User: The target is asparagine synthase (glutamine-hydrolysing) from Parapedobacter: MMRMYEVKDRLVTSALFWWYRITNREEAAILQIKTDQLTYLATPDLLNLYRAAKQVEQAQVAGMFIEAGCALGGSAIAIGKAKAKQRAFRIYDAFGMIPAPSDKDEADVHARYDEIKAGKSKGLGGNTYYGYTENLQDVVTSNLAKYGIPIQDNNIRLIKGYFEDTLYITEPVALAHIDCDWYASVMSCLIQIEPNLSPGGKIIFDDYVEWSGCRNAVDEYFSDKDGYVFTRVGRKLHVSKTLR

The starting nanobody, numbered sequentially, is: QVQLQESGGGLVQAGGSLRLSCAASGRTDILFFMGWYRQAPGKEREFVATIILSGRTGYADSVKGRFTISRDNAKNTVYLQMNSLKPEDTAVYYCAAGLRVRGLRARPDISEIDYWGQGTQVTVSS

This is the structural model for those sequences.
């Protein structure tokens, strides 16, 4: 049986949570991405991605935003809504079947790839796994438009192909979100992005904790580099380039 | 929001061994590294060993080959196995943890430690 003061306390707590949700309208809009089943990111990780992009934008860090590996576009939406309308944002994805892992990837990566190759991977909410979706690029473009950031009005480009073939960077980079699981893919991204990362810029690795390929690529690439701060933010690795 | 509790200190003869434990509780999912520092009487607190998120370890030169840091993720516990102990290893040993590092060499500056344990005494008699 609940006591009178416990009922009052729960009502006050509920009102505080309701008020909190109202006063955080920008972040509440980001949560719609989860409701629409557009991301595999846990809610805190999605919000932290948005916040990191917002912080980089507010600090006026020079350069474009990059996403390497976007799935159904949920993380791309979060980044796109955080950025200034005219800041360049390039989204690189195979928009289809992922490349095979290499002998630098461990058994966890190879087992996952074999499951995907056999057509046994399942999508969010019982839907088709995004890697089997025909016209995935069009789906991502449509999802961005539904969230009020159509690519033609917001300086966004989707670039289809494997990173080894498409991801060549000659301009400054302010933010990169690397969501590609395999060693070779992560290394290809790093070789192009890191040399162009602006002071105060950030690289966010989606798979560092979970996948040996990403972890091994990051650890190898940064093993002898100075001028970076490595932070765990939720389940993701944030790598920040110092201002000097 | 993170608490660190050391155990396993004590008195040991030179050439002997001890194993220190540090159990972490609270928001351990925000930690990037855990490690050990030590402070001898009249000296500054100094780095001993660290283990970072990836499992990579770092050691002070004075303990390399004698000390081993390891981690049990299921228990949120870090261990320091100390072999071939010398009288100069006598110190209070502190568990340390933090949210970030300035290089993947796993040797955080003392100013970058976010959480400290209470310390455990290790005394090595000659």
């Amino acid at each position: 049986m609940m006591r009178m003061y416990e009922v009052k306390d729960r009502l006050v707590t509920s009102a505080l949570f309701w008020w909190y949700r109202i006063t955080n309208r920008e972040e509440a809009a980001i949560l719609q991405i989860k409701t629409d089943q557009l991301t595999y990111l846990a809610t805190p990780d999605l919000l932290n991605l948005y916040r990191a992009a917002k912080q980089v934008e507010q600090a006026q860090v020079a350069g474009m935003f990059i996403e390497a590996g976007c799935a159904l576009g949920g993380s791309a939406i979060a980044i796109g809504k955080a950025k200034a309308k005219q800041r360049a944002f390039r989204i690189y994805d195979a928009f289809g079947m992922i490349p095979a892992p290499s002998d630098k990837d461990e058994a966890d990566v190879h087992a996952r790839y074999d499951e995907i190759k056999a057509g046994k991977s399942k999508g969010l909410g019982g839907n088709t796994y995004y890697g089997y979706t025909e016209n995935l690029q069009d789906v991502v473009t449509s999802n961005l438009a539904k969230y009020g950031i159509p690519i033609q009005d917001n300086n966004i480009r989707l670039i289809k192909g494997y990173f080894e073939d498409t991801l060549y960077i000659t301009e400054p980079v302010a933010l990169a979100h690397i969501d590609c699981d395999w060693y070779a893919s992560v290394m290809s991204c790093l070789i192009q992005i890191e040399p162009n990362l602006s002071p105060g810029g950030k690289i966010i690795f989606d798979d560092y904790v979970e996948w040996s390929g990403c972890r091994n690529a990051v650890d190898e690439y940064f093993s002898d580099k100075d001028g970076y701060v490595f932070t765990r933010v939720g389940r993701k690795l944030h790598v920040s380039k110092t201002l000097r | 929001q993170v608490q660190l509790q050391e155990s396993g200190g004590g008195l040991v003869q030179a050439g002997g061994s001890l194993r220190l434990s540090c159990a972490a509780s609270g928001r351990t999912d925000i930690l990037f590294f855990m490690g050990w520092y030590r402070q001898a009487p009249g000296k500054e607190r100094e780095f001993v060993a660290t283990i970072i998120l990836s499992g990579r370890t770092g050691y002070a030169d004075s303990v390399k080959g004698r000390f081993t840091i390891s981690r049990d993720n299921a228990k949120n516990t870090v261990y320091l196995q100390m072999n071939s102990l010398k009288p100069e290893d006598t110190a209070v040993y502190y568990c340390a943890a933090g949210l970030r590092v300035r290089g993947l060499r796993a040797r955080p500056d003392i100013s970058e430690i976010d959480y400290w344990g209470q310390g455990t005494q290790v005394t090595v008699s000659s």

All structures and outcomes here are computed predictions without experimental confirmation.

Does the nanobody's CDR1 variant Asp29Phe gain or lose affinity?

Model: It loses much of its predicted affinity. Asp29 makes a backbone hydrogen bond to the target's Arg232, whereas with phenylalanine the binder cannot be placed reliably. A bulky ring may disturb the loop, though a backbone contact alone doesn't explain the loss.

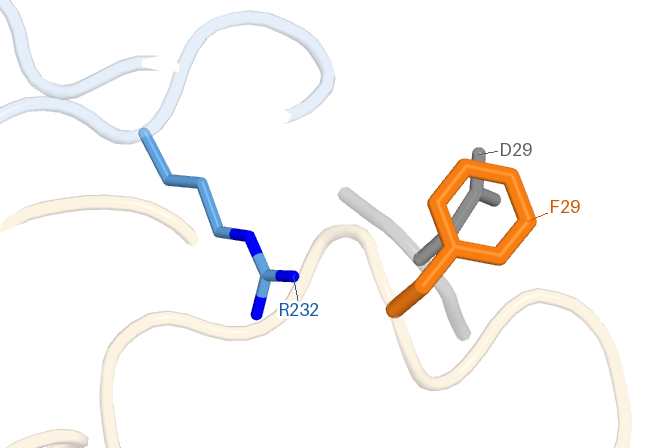
Asp29Phe beside target Arg232, with the old side chain gray, the new one orange and the target blue. Only one of the repeated predictions is pictured each time, with dashes for its possible hydrogen bonds; some don't hold up in repeat predictions, and the text doesn't count them.

User: Do Phe32Gly, Leu53Gly and Val101Ala together, one in each CDR, reduce binding?

Model: Yes, predicted binding drops sharply. In the parent, Phe32 rests against target Phe230, Thr231, Arg232 and Leu237, Leu53 against Tyr208, Val209 and Arg232, and Val101 against Phe230. The variant has no dependable docking arrangement. Removing so much hydrophobic surface is the likely cause, but no single substitution can be blamed.

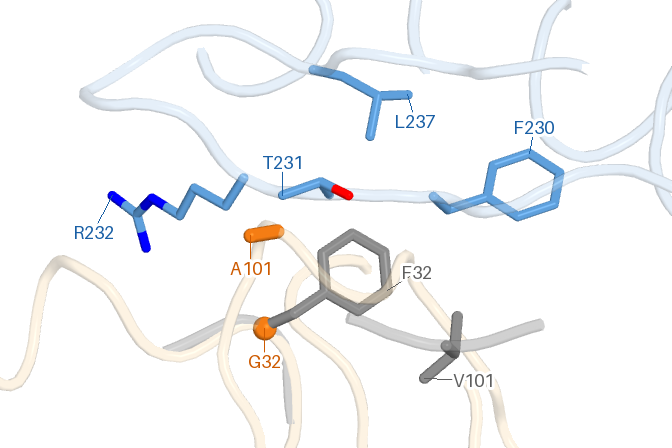
Val101Ala and Phe32Gly overlaid on the parent's pose, with target Phe230, Thr231, Arg232 and Leu237.

User: Verdict on Leu99Tyr, in CDR3?

Model: Beneficial in the prediction, so this variant becomes the parent. Leucine only grazes the target strand from Phe230 to Arg232. Tyrosine lies against Thr231 and forms a backbone-to-backbone hydrogen bond with Arg232, while binder Gly103 gains another with target Tyr228. The benefit may come from how the whole loop settles along the strand.

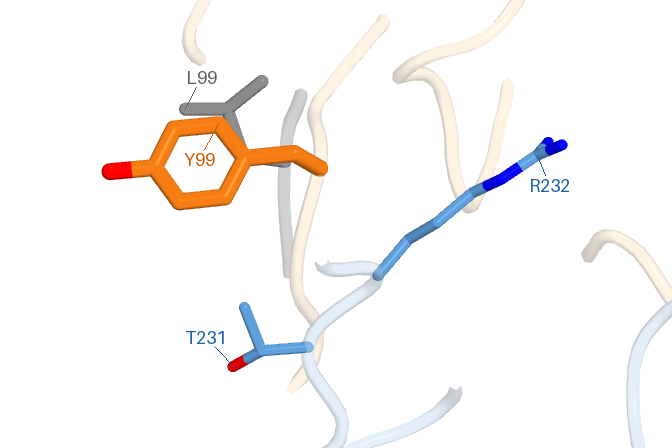
Leu99Tyr with target Thr231 and Arg232.

User: Briefly: Arg56Lys, in CDR2, and binding?

Model: It impairs predicted binding. Arginine lies against Asp219 on a target helix, which the shorter lysine hardly reaches. Binder Ser54 also loses its contact with Arg215 and hydrogen bond to Asp219, and binder Leu104 leaves Phe222. In this parent, keeping the positive charge appears insufficient.

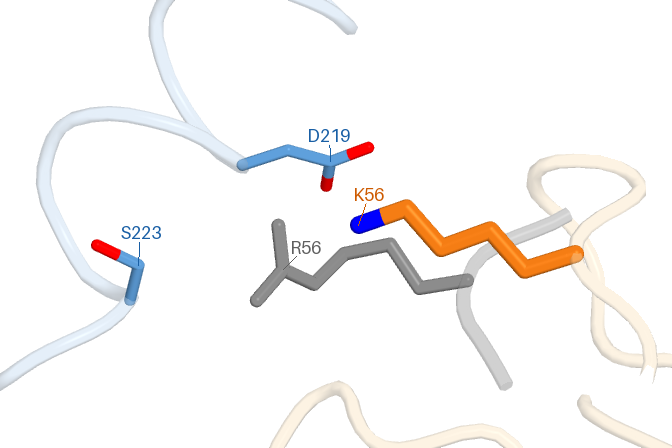
Arg56Lys with target Asp219 and Ser223.

User: Tell me plainly whether Val101Ile, in CDR3, helps or harms binding.

Model: Neither, really, as modelled, so valine stays. Both residues hydrogen-bond backbone to backbone with target Phe230. Isoleucine loses valine's packing there at no evident cost, perhaps because a similar beta-branched residue suits the same extended backbone.

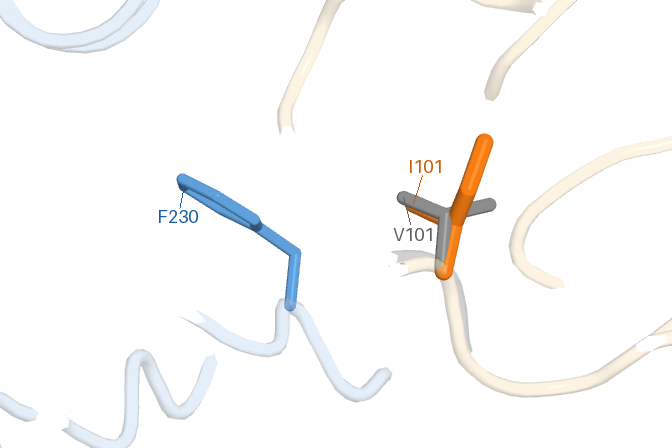
Val101Ile with target Phe230.

User: Is Arg102Leu, next along CDR3, harmful or helpful to the complex?

Model: It is predicted to be harmful. Arginine leans on the target strand at Val229, while leucine only brushes Tyr228, Val229 and Thr242. Arginine's long aliphatic stem may supply packing that leucine cannot. A new salt bridge from binder Arg105 to target Asp226 doesn't compensate.

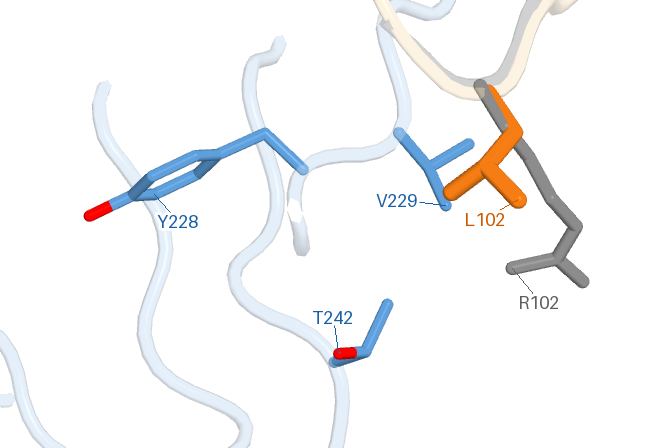
Arg102Leu with target Tyr228, Val229 and Thr242.

User: Explain whether the CDR3 variant Leu104Arg gains or loses affinity compared with the parent.

Model: It loses predicted affinity. Leucine sits between the target's helix, at Asp219 and Phe222, and its strand, at Phe230. Arginine instead lies along Ser223, Asp224 and Lys225 and forms a salt bridge with Asp226, while binder Ser54 loses contact with Arg215. The new polar contacts seem a poor trade for filling a largely hydrophobic site.

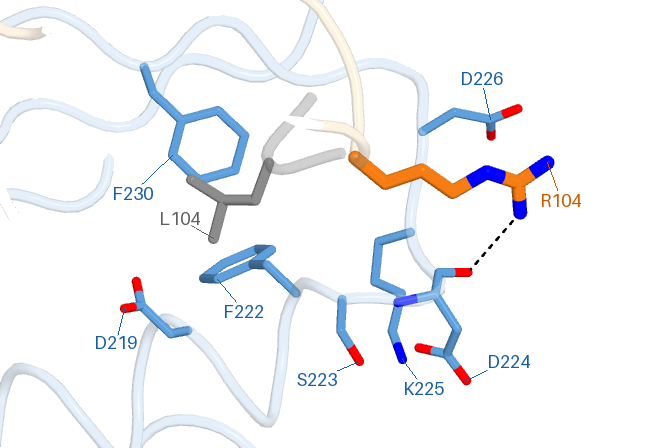
Leu104Arg with target Asp219, Phe222 through Asp226, and Phe230.

User: Does Val101Phe reduce binding to the target?

Model: Yes, it greatly reduces predicted binding. The backbone hydrogen bond with target Phe230 survives, and the packing against it goes. Isoleucine shows the same pattern harmlessly, so the contacts don't explain the drop. The ring may simply be too large here.

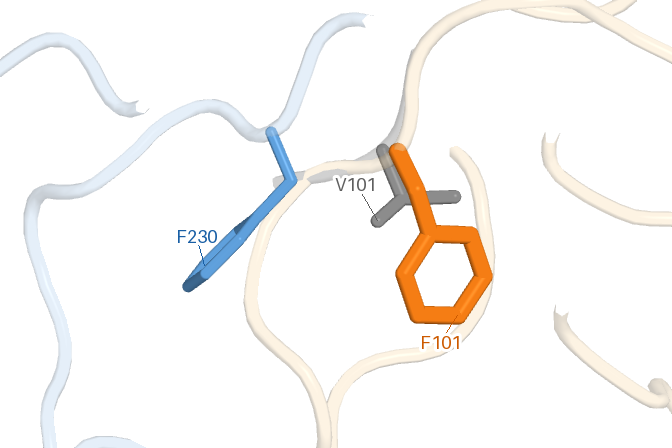
Val101Phe with target Phe230.

User: Verdict on Leu104Val?

Model: Detrimental, by the prediction. Valine still meets target Asp219, Phe222 and Phe230, although binder Ser54 again loses Arg215. Since arginine also fares worse, the site may need leucine's reach as well as its hydrophobicity.

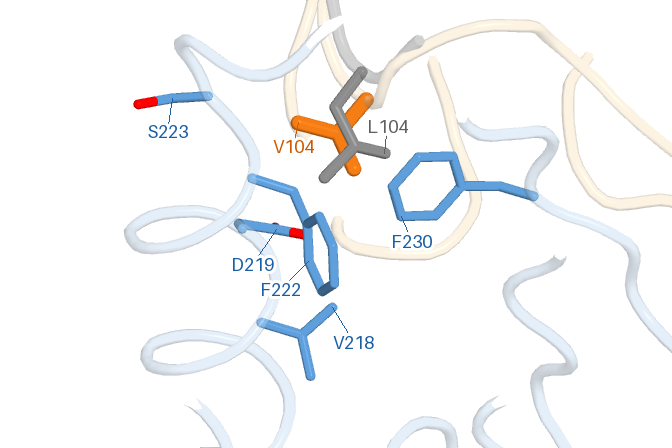
Leu104Val with target Val218, Asp219, Phe222, Ser223 and Phe230.

User: Briefly: what do Ser54His and Arg56Trp in CDR2, plus Val101Glu, do to binding?

Model: They severely impair predicted binding. In the parent, Ser54 touches target Arg215 and hydrogen-bonds to Asp219, Arg56 also meets Asp219, and Val101 pairs with Phe230. The variant's position on the target is uncertain. Crowding at the helix or a charge beside Phe230 could be responsible, but the effects cannot be separated.

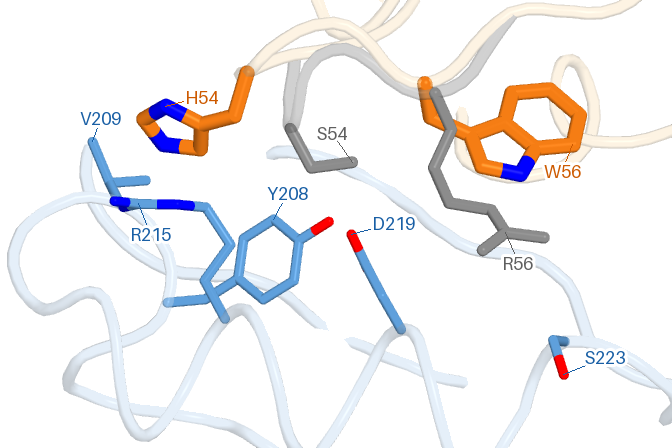
Arg56Trp and Ser54His overlaid on the parent's pose, with target Tyr208, Val209, Arg215 and Asp219.

User: Tell me plainly whether Leu53Phe, in CDR2, helps or harms binding.

Model: It helps predicted binding and is carried forward. Leucine contacts target Tyr208 and Arg232. Phenylalanine keeps both and adds Val209, Lys236 and Leu237, suggesting that it better fills the space between the target's loop and strands.

Other binder residues adjust: Phe32 gains contact with Thr231, Arg56 forms a salt bridge with Asp219, and Ser54 trades Arg215 and Asp219 for Tyr208. Tyr99 loses its backbone hydrogen bond with target Arg232.

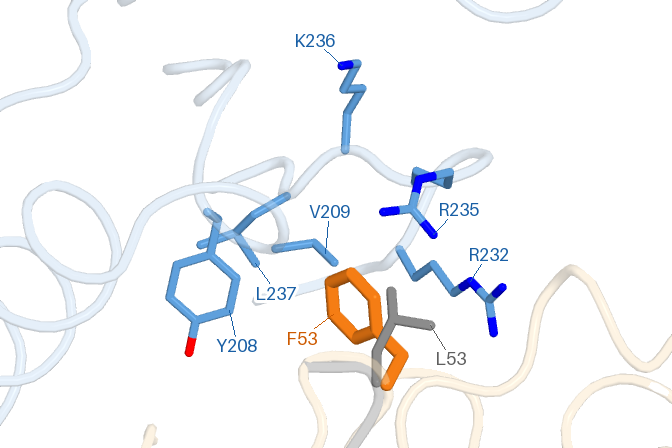
Leu53Phe, with the old binder overlaid on the new pose, near target Tyr208, Val209, Arg232, Lys236 and Leu237.

User: In this parent, is Arg56Lys harmful or helpful to the complex?

Model: Neither; it is predicted to be roughly neutral, and arginine stays. The salt bridge with target Asp219 gives way to a glancing contact. The same substitution hurts in the Leu53 parent, possibly because there it also costs binder Ser54 its hydrogen bond to Asp219, which this parent already lacks.

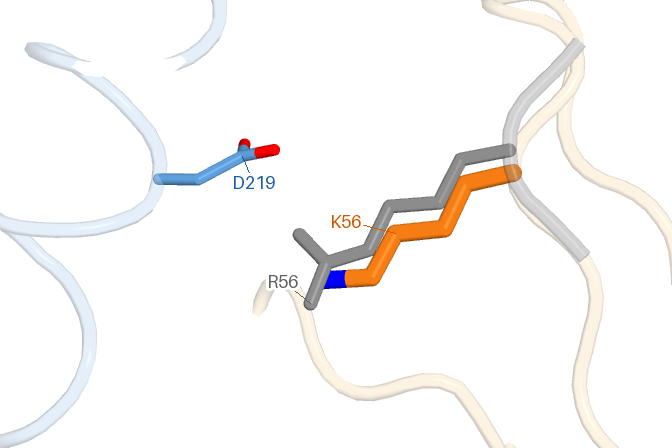
Arg56Lys with target Asp219.

User: Explain whether the CDR1 variant Thr28His gains or loses affinity.

Model: Neither; predicted affinity is conserved, and the parent is unchanged. Threonine and histidine both only skim target Arg232, so this position probably contributes little.

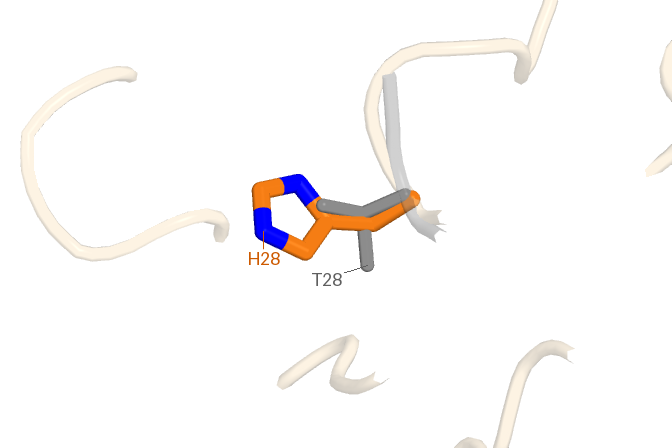
Thr28His, with no target residue close enough to draw.

User: Does Phe53Tyr reduce binding to the target?

Model: Yes, predicted binding falls steeply. Tyrosine keeps target Tyr208 and Val209 but exchanges Arg232, Lys236 and Leu237 for Arg215. On the binder, Phe32 swaps Thr231 for Tyr208, Ser54 returns from Tyr208 to Arg215 and Asp219, and Arg56 loses its salt bridge. The added hydroxyl probably fits poorly where phenylalanine sits, displacing the ring.

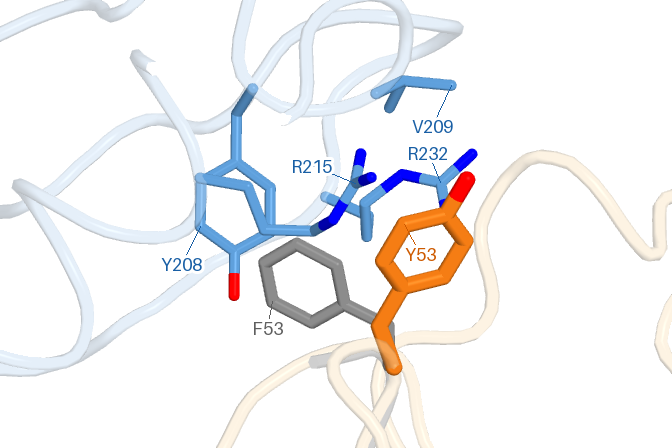
Phe53Tyr, with the old binder overlaid on the new pose, near target Tyr208, Val209, Arg215 and Arg232.

User: Verdict on Ile30Ser in CDR1, together with Arg56Lys and Tyr99Leu?

Model: Beneficial as modelled, and all three are kept. Ile30 has no stable target contact, while serine lightly touches Arg232. Lys56 now retains the salt bridge to target Asp219, and Leu99, like tyrosine in the parent, only grazes Phe230 through Arg232. These small differences don't explain the gain, and no one substitution can take credit. Tyrosine may be dispensable because its closer contacts are already gone.

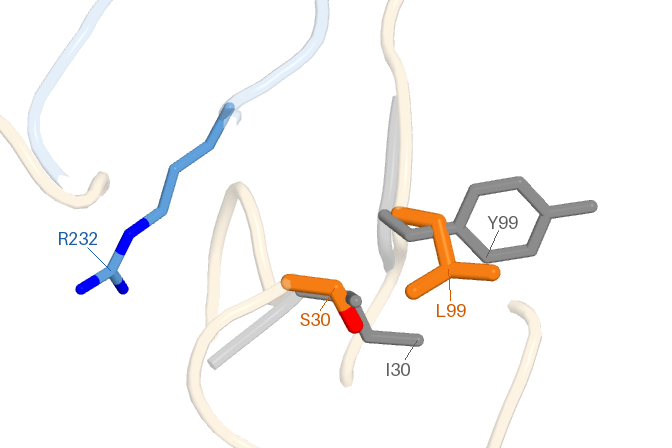
Tyr99Leu and Ile30Ser with target Arg232.

User: Which variant is best overall?

Model: That last one, with far better predicted binding than the start and a confidently modelled interface. Its net substitutions are Ile30Ser, Leu53Phe and Arg56Lys: QVQLQESGGGLVQAGGSLRLSCAASGRTDSLFFMGWYRQAPGKEREFVATIIFSGKTGYADSVKGRFTISRDNAKNTVYLQMNSLKPEDTAVYYCAAGLRVRGLRARPDISEIDYWGQGTQVTVSS

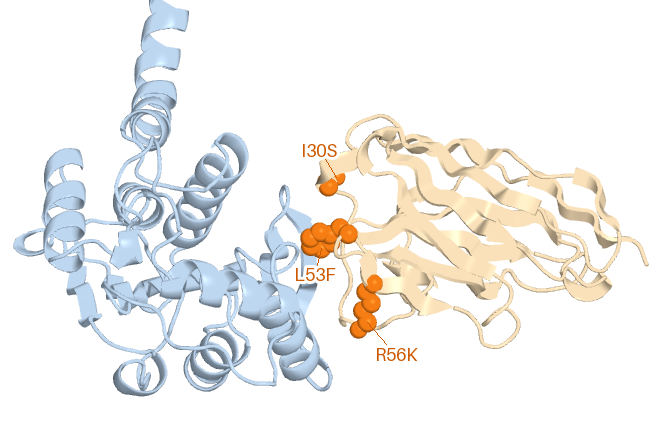
The final complex, with the target pale blue, the binder pale orange and side chains differing from the start as orange spheres.

User: What does this target want from a binder?

Model: The predictions favor hydrophobic packing and backbone hydrogen bonds along the target strand from Val229 to Arg232. Binder Asp29 and Leu31 make backbone hydrogen bonds to Arg232, Phe32 covers the strand, and Arg100 rests on Val229. Binder position 101 pairs with Phe230 and suits valine or isoleucine.

Elsewhere on the binder, they favor phenylalanine at 53, leucine at 104 and arginine over leucine at 102. Arginine or lysine at 56 can pair with target Asp219, though lysine's success depends on the surrounding sequence.

They disfavor tyrosine at 53, phenylalanine at 29 or 101, and arginine or valine at 104. The combinations to avoid are shrinking 32, 53 and 101 together, and pairing bulky rings at 54 and 56 with glutamate at 101.